This site on an SH3 domain-containing protein from Micrococcales poses a mixed chemical problem. An antibody must cover exposed tryptophans and small nonpolar side chains while accommodating the histidines, positive charges and hydrogen-bonding groups among them.

Target sequence: MAIEQVPLREQAHSLGPAQYGTPVHQAAEPLPVSAWIHTRTGHHHVVGVAVAWTSKAARIRYTDDHGREGYAWVWANAVTRR

Starting antibody Fv: VH: QVQLVQSGAEVKKPGSSVKVSCKASGGTFSDHFISWVRQAPGQGLEWMGWIIPADGYPNYAQKFQGRVIITADESSNTAYMELNSLKSEDTAVYYCAKEEHYFDPSSGSLPQRLKVIWGQGTMVTVSS VL: DIVLTQTPLSLPVSLGDQASISCRSSQSLELGGDETQLHWYLQKPGQSPKLLIYKVSNRASGVPDRFSGSGSGTDFTLKISRVEAEDLGVYFCSQRLSPSQVTFGAGTKLELK

Backbone model:
């Protein structure tokens, strides 16, 4: 492997509809946030935007350390406004 | 209205284990953070870990990694903390706390509010 | 680990006094411009802790407006404008820089002179 500087993408754990619940509020404008996502290697701090939320969770569009875009529903305690 | 009721006090010998329960009543359980915090006599608070019962994946403080097991049973609205290989230094009051983090969807922004409800505490005494 | 140092450890007051409690962090609690996860709790004798202030300056539900919090970076302050008897007890600051890094200050005992 000649290009080992960019690791394979790890999938972030994302909450399902039964977990994040209703009603789902779609953001009229994406809101700047930071979030802690969970992968099999642990928790990772990411920067992105909230695109939807419920009373207890938010859907985050984020960019990983290698510029790759991802989406995850995460619990509210993992989200901080910027 | 929401209450967390913990199991009763325990006296344990060194090298044994303890499992403390934390039952929620009067509110939602499965989709909020349940944290465990201990307080040795006359000392400050020490965080041990948390779980979201619906998620099922606990997060532990590094100090307790390998000795603590945090679990939850959604059907009984009960969280558990088990601490193994007990030492005299583990003598403390053990608290569970329900941490409710909220977004307010009506504001058009993400105002995050925090509400924390604590159990009454469970005294665990480790002595020979 | 992030150490939170509270001063003073004991704060004797008369009722009606203003009280000020300091919490200093061993490293900045700001993470890339994020809101700071610095919280204050009160533990009255024989009771469990109760949340007073979250994210530096937000009062929890039911907390009177005589309580206020301020600060940034490594230095944070809880103020009580006029101490009442129900305010006596031990005050703790806490921080959550990440989900796996939660620590508490050693506490400040607010007590009558």
């Amino acid at each position: 492997m000649a290009i080992e500087q960019v690791p394979l993408r790890e999938q972030a754990h994302s909450l399902g509809p039964a977990q994040y619940g209703t009603p789902v509020h779609q953001a009229a404008e994406p809101l700047p946030v930071s979030a802690w996502i969970h992968t099999r290697t642990g928790h990772h701090h990411v920067v992105g935007v909230a695109v939807a939320w419920t009373s207890k969770a938010a859907r985050i569009r984020y960019t990983d350390d290698h510029g790759r875009e991802g989406y995850a529903w995460v619990w509210a305690n993992a989200v901080t406004r910027r | 209205q929401v209450q967390l009721v913990q199991s009763g006090a325990e006296v344990k010998k060194p090298g044994s284990s303890v499992k403390v329960s934390c039952k929620a009543s009067g509110g939602t359980f499965s989709d909020h953070f349940i944290s465990w915090v201990r307080q040795a006599p006359g000392q400050g608070l020490e965080w041990m870990g948390w779980i979201i019962p619906a998620d099922g994946y606990p997060n532990y403080a590094q100090k307790f990694q390998g000795r603590v097991i945090i679990t939850a049973d959604e059907s009984s609205n009960t969280a558990y903390m088990e601490l193994n290989s007990l030492k005299s230094e583990d003598t403390a009051v053990y608290y569970c706390a329900k941490e409710e983090h909220y977004f307010d969807p009506s504001s058009g922004s993400l105002p995050q509010r925090l509400k924390v409800i604590w159990g009454q505490g469970t005294m665990v005494t480790v002595s020979s | 680990d992030i150490v939170l140092t509270q001063t003073p450890l004991s704060l004797p007051v008369s009722l009606g006094d203003q009280a000020s409690i300091s919490c200093r962090s061993s490293q900045s609690l700001e993470l890339g411009g994020d809101e700071t996860q610095l919280h204050w709790y009160l533990q009255k004798p024989g009771q469990s802790p109760k949340l007073l202030i979250y994210k530096v300056s937000n009062r929890a539900s039911g907390v009177p407006d005589r309580f206020s919090g301020s600060g940034s970076g490594t230095d944070f302050t809880l103020k009580i404008s006029r101490v009442e008897a129900e305010d006596l007890g031990v005050y703790f600051c806490s921080q959550r820089l990440s989900p796996s890094q939660v620590t508490f200050g050693a506490g400040t005992k607010l007590e009558l002179k």

Residues are numbered sequentially along each chain. All structures and binding effects here come from computation, not measurement.

## Design 1

Q: Are isoleucine in place of heavy-chain Asp31 and tryptophans in place of heavy-chain Asp55 and light-chain Glu35 expected to increase affinity?

A: No; a decrease is expected, so the starting antibody remains the working design. Asp31 originally forms a salt bridge with target Lys56, Asp55 grazes the surface, and Glu35 makes a backbone hydrogen bond with target Arg81. The variant cannot be placed reliably, so its contacts are unknown, though isoleucine cannot form a salt bridge.

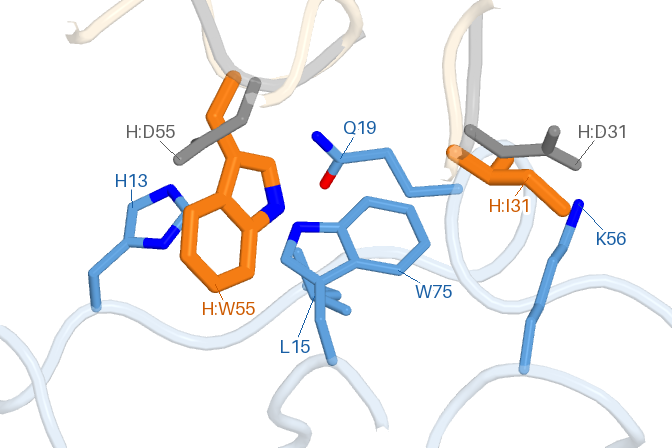
Heavy-chain Trp55 and Ile31 are overlaid on the earlier pose near target His13, Lys56 and Trp75, with old side chains gray, new ones orange and target residues blue. Here and below, any dashes link polar atoms that lie close in one sampled model; a bond that most other predictions lack is treated as absent in the text.

## Design 2

Q: Would leucine in place of heavy-chain Phe103 and tyrosine in place of heavy-chain Ser109 help or hurt?

A: Neither, really, by prediction; the working design stays. Leucine keeps phenylalanine's backbone hydrogen bond to target Ser55 and still touches target Trp53, Ala57 and Ala76, but not Lys56, Ala58 or Val79. A smaller nonpolar group may suffice here. Tyr109, like serine, makes little contact.

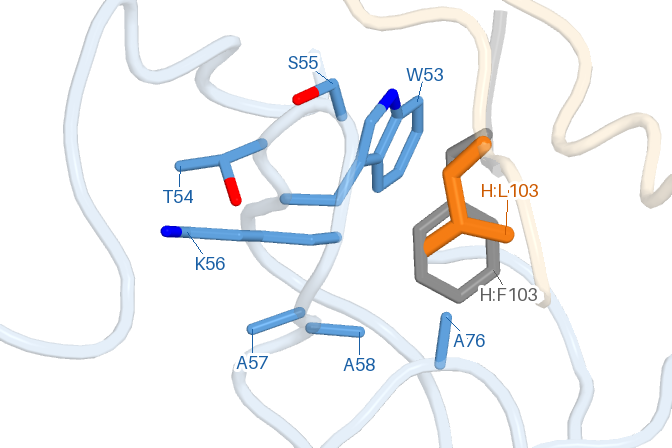
Leucine replaces heavy-chain Phe103 near target Trp53, Ser55 and Ala76.

## Design 3

Q: Do leucine in place of heavy-chain Phe103 and threonine in place of light-chain Ser98 improve complementarity?

A: No, predicted binding is essentially unchanged, and neither is kept. Leucine again covers less surface while preserving the backbone bond. Threonine rests against target Trp36 as serine does.

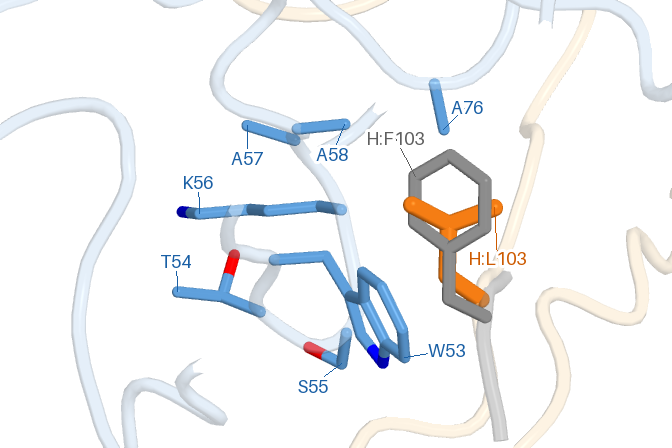
Leucine replaces heavy-chain Phe103 near target Ser55, Ala57 and Ala76.

## Design 4

Q: Are leucine in place of heavy-chain Asn59 and tyrosine in place of light-chain Leu97 expected to raise affinity?

A: No; little change is expected, and the working design stands. Leu59 still touches target His43 but loses asparagine's hydrogen bond to it, suggesting that bond is dispensable. Leu97 only brushes target Trp36, and tyrosine finds no lasting contact.

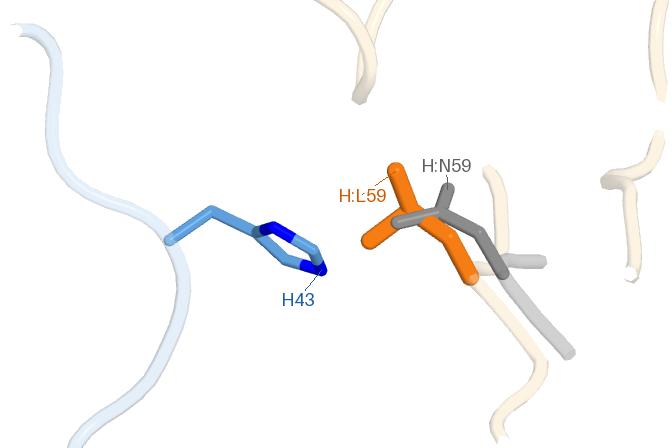
Leucine replaces heavy-chain Asn59 beside target His43.

## Design 5

Q: Would three heavy-chain mutations help or hurt: tyrosine in place of Asp55, glutamine in place of Phe103 and phenylalanine in place of Leu110?

A: Neither, in the model, and none is retained. Gln103 touches only target Ser55, and heavy-chain Gln112 loses its hydrogen bonds to the target backbone. Meanwhile, Tyr55 settles against target His13, and Phe110 extends leucine's reach to target Ala50, Ala58 and Val79. Gains and losses may cancel.

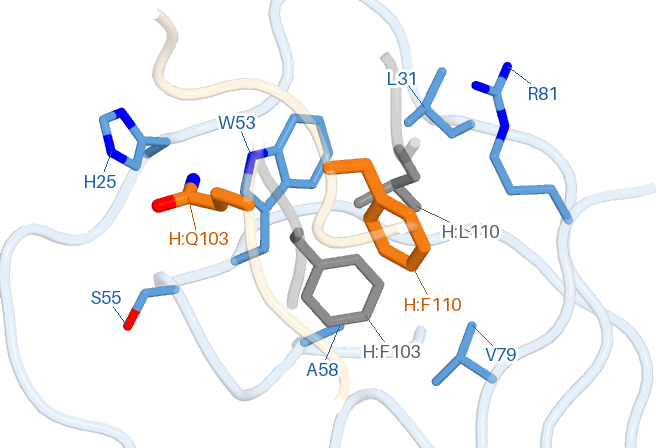
The new heavy-chain Gln103 and Phe110 appear with target Leu31, Trp53, Ser55 and Val79.

## Design 6

Q: Do methionine in place of light-chain Leu97 and histidine in place of light-chain Ser98 improve the fit?

A: No, computed binding is about the same, so both are dropped. Position 97 still only skims target Trp36, and His98 touches that ring less than serine does. Heavy-chain Asn59 loses its hydrogen bond without evident cost.

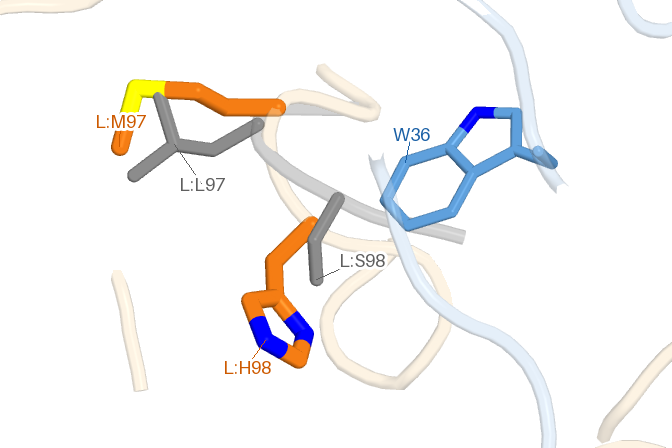
The new light-chain His98 and Met97 appear near target Trp36, with the old binder overlaid on the new pose.

## Design 7

Q: Are asparagine in place of heavy-chain Phe33 and leucine in place of heavy-chain Phe103 expected to increase affinity?

A: Yes, a large increase is expected, and this becomes the working design. Phe33 lies against target Trp75 and Asn77, whereas Asn33 hydrogen-bonds to Asn77, matching amide with amide. Leu103 again keeps the backbone bond with reduced packing. Since earlier designs containing Leu103 are neutral, Asn33 is the likelier contributor, though it is never tested alone.

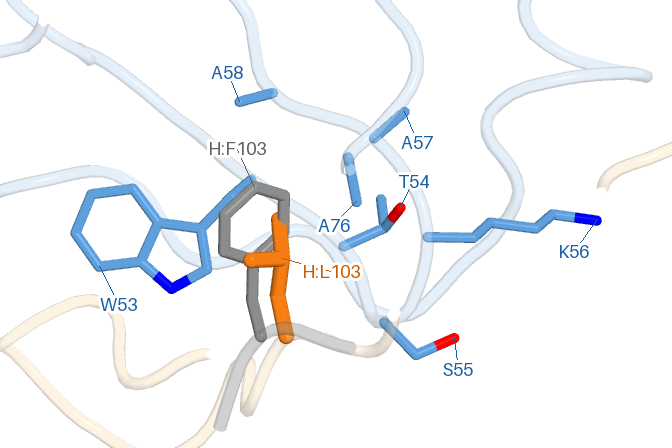
Leucine replaces heavy-chain Phe103 beside target Trp53, Ser55 and Ala57.

## Design 8

Q: Would glutamine in place of heavy-chain Asn33 and glutamate in place of light-chain Asp34 help or hurt?

A: Help, by prediction, and both carry forward. Each side chain grows by one carbon and keeps its hydrogen bonds: Gln33 to target Asn77, Glu34 to target Ser34 and His45. Glu34 adds packing against Ser34, and light-chain Gln37 gains a hydrogen bond to target Thr80. The extra reach may ease the fit.

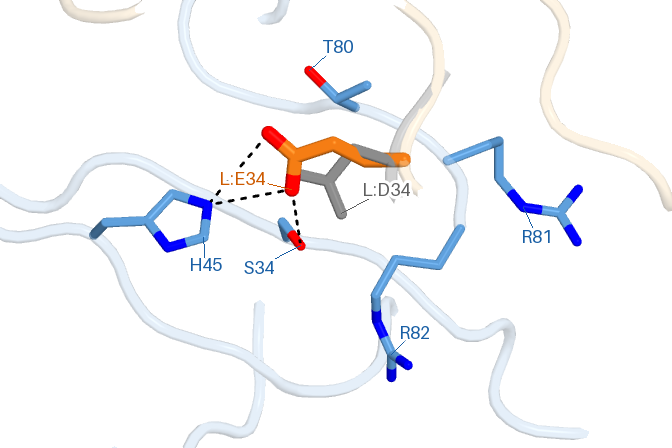
Glutamate replaces light-chain Asp34 near target Ser34, His45 and Thr80.

## Design 9

Q: Do lysine in place of heavy-chain Asn59 and tyrosine in place of light-chain Gly33 improve complementarity?

A: No, predicted binding worsens greatly, and both are discarded. Lys59 keeps asparagine's hydrogen bond and packing with target His43, while Tyr33, like glycine, hardly reaches target Arg82. These contacts do not explain the drop.

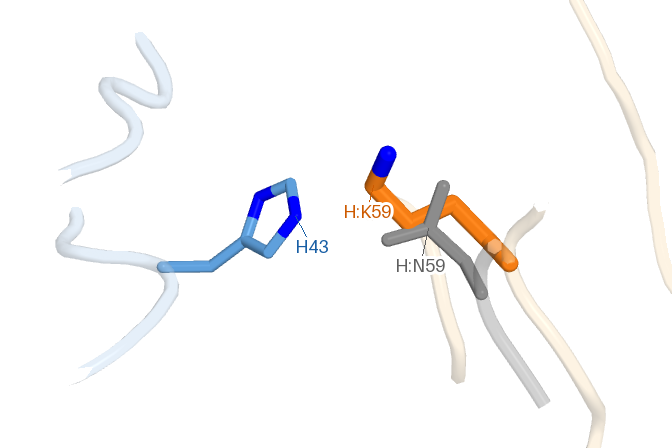
Lysine replaces heavy-chain Asn59 beside target His43.

## Design 10

Q: Are glutamate in place of heavy-chain Asp104, valine in place of heavy-chain Pro105 and glycine in place of light-chain Glu34 expected to raise affinity?

A: Yes, an increase is expected, and all three join the working design. Position 104 stays peripheral, and Val105 keeps proline's contact with target Trp53 but not His25. Glycine surrenders the hydrogen bonds to target Ser34 and His45. Elsewhere, heavy-chain Tyr57 and Ser109 gain hydrogen bonds to target His38 and Arg81, respectively, so loop rearrangement may outweigh the loss.

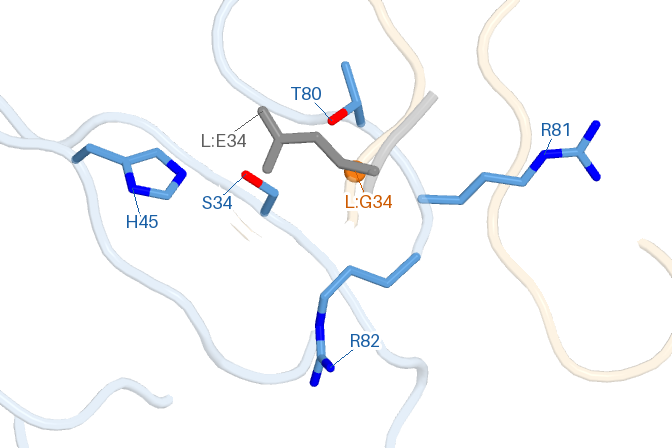
Glycine replaces light-chain Glu34 near target Ser34, His45 and Thr80.

## Design 11

Q: Would arginine in place of heavy-chain Gln33, asparagine in place of heavy-chain Trp50 and tryptophan in place of light-chain Gly34 help or hurt?

A: Hurt badly, according to the model; the working design stays. Arg33 preserves the bond to target Asn77, and Trp34 covers far more than glycine, including target Pro32, Val33 and Val47. Asn50 loses tryptophan's faint contacts. Added positive charge or lost support for the antibody's loops might be responsible, but the mutations cannot be separated.

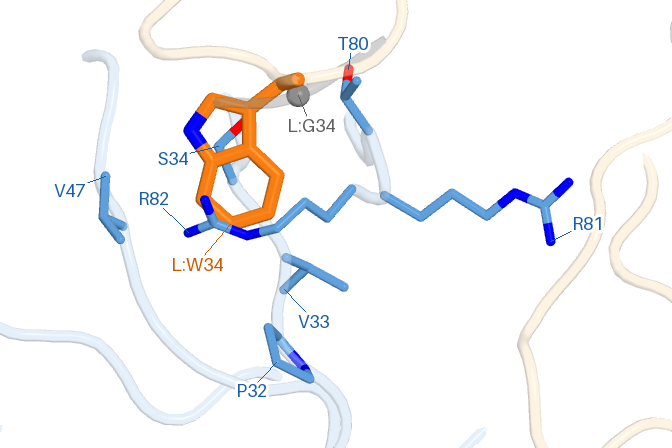
Tryptophan replaces light-chain Gly34 near target Pro32, Val33, Val47 and Arg82.

## Design 12

Q: Do tyrosine in place of heavy-chain His101 and aspartate in place of heavy-chain Pro111 improve complementarity?

A: Yes, predicted binding improves, and both are kept. Tyr101 lies against target Ala76 and Asn77, as histidine does. Asp111 turns proline's simple contact with target Arg81 into a salt bridge. Light-chain Leu31 and Glu35 also gain backbone hydrogen bonds to target Ser34 and Thr80, respectively. Both charge pairing and these bonds plausibly contribute.

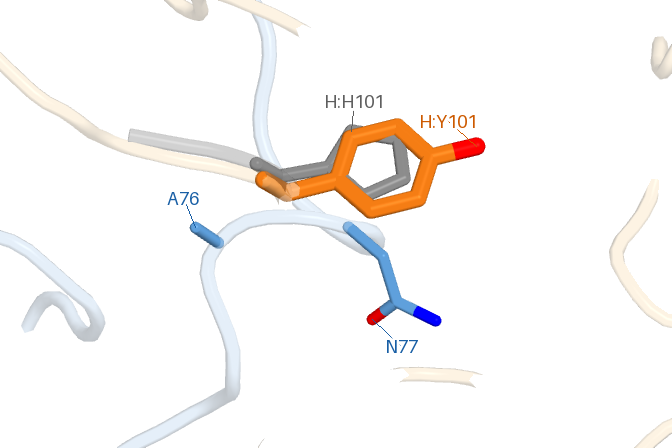
Tyrosine replaces heavy-chain His101 beside target Ala76 and Asn77.

## Design 13

Q: Are glutamate in place of heavy-chain Asn59 and glycine in place of heavy-chain Ser109 expected to increase affinity?

A: No; no real change is expected, and neither is adopted. Glu59 reproduces asparagine's contacts with target His43, and position 109 remains at the fringe, near target Arg81.

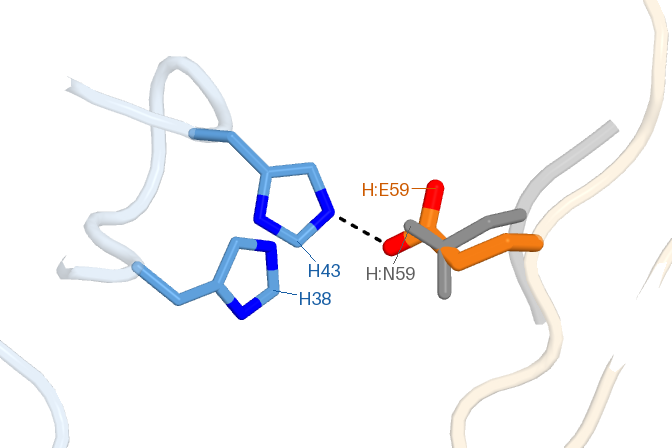
Glutamate replaces heavy-chain Asn59 near target His38 and His43.

## Design 14

Q: Would glutamate in place of heavy-chain Ser109 and proline in place of heavy-chain Gln112 help or hurt?

A: Hurt, by prediction, so the working design stands. Glu109 gains a salt bridge with target Arg81. Pro112 touches target Val79 but cannot donate glutamine's hydrogen bonds to the backbone of target Ala76 and Val79. The light-chain bonds gained in design 12 also vanish, and together these losses may outweigh the new charge pair.

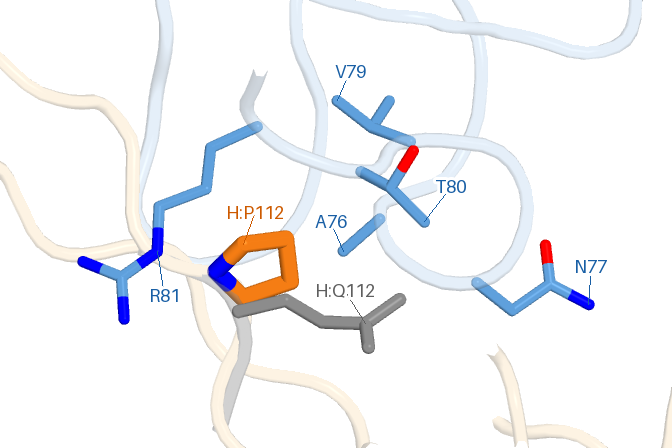
Proline replaces heavy-chain Gln112 near target Ala76, Val79 and Arg81.

## Design 15

Q: Do lysine in place of heavy-chain Tyr57, aspartate in place of heavy-chain Leu103 and lysine in place of light-chain Pro99 improve the fit?

A: No, modelled binding worsens sharply, and none is kept. The antibody shifts to a different pose. The lysines lose tyrosine's contact with target His38 and proline's with target Trp36 and His43. Asp103 leaves target Ala57, Ala58 and Ala76 for a salt bridge with target Arg59. Charged groups probably suit the original ring and methyl surfaces poorly.

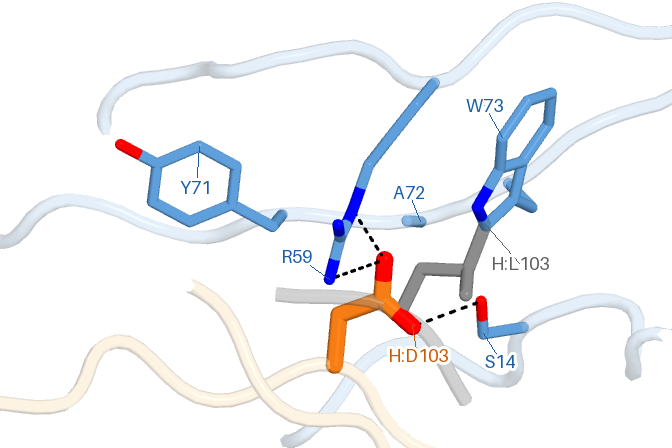
Aspartate replaces heavy-chain Leu103 near target Ser14, Arg59 and Tyr71, with the old binder overlaid on the new pose.

## What the target favors

Design 12 is the best overall, predicted to bind far better than the start. It carries heavy-chain Gln33, Tyr101, Leu103, Glu104, Val105 and Asp111, plus light-chain Gly34.

Final sequence: VH: QVQLVQSGAEVKKPGSSVKVSCKASGGTFSDHQISWVRQAPGQGLEWMGWIIPADGYPNYAQKFQGRVIITADESSNTAYMELNSLKSEDTAVYYCAKEEYYLEVSSGSLDQRLKVIWGQGTMVTVSS VL: DIVLTQTPLSLPVSLGDQASISCRSSQSLELGGGETQLHWYLQKPGQSPKLLIYKVSNRASGVPDRFSGSGSGTDFTLKISRVEAEDLGVYFCSQRLSPSQVTFGAGTKLELK

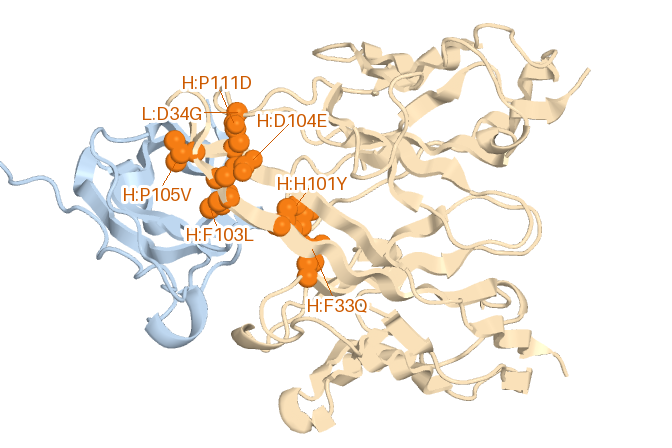
The final complex shows the target in pale blue and the antibody in pale orange, with mutated side chains as orange spheres.

The predictions favor a third heavy-chain loop that combines nonpolar packing with well-placed polar groups. Leu103 covers the target's alanines, Val105 and Leu110 meet target Leu31 and Trp53, and a ring at 101 rests on target Ala76 and Asn77. Asp111 pairs with target Arg81, while Gln112 hydrogen-bonds to the target backbone.

Around that loop, they favor an amide at heavy-chain 33 for target Asn77 and retain an acid at heavy-chain 31 for target Lys56. Light-chain Glu35 engages target Arg81, and the rings of heavy-chain Tyr57 and light-chain Pro99 cover target histidines.

Because mutations come in groups, the cautions are tentative. The predictions disfavor adding lysine or arginine, putting charge on nonpolar patches, placing proline at heavy-chain 112, and introducing bulky aromatics at light-chain 33 to 35.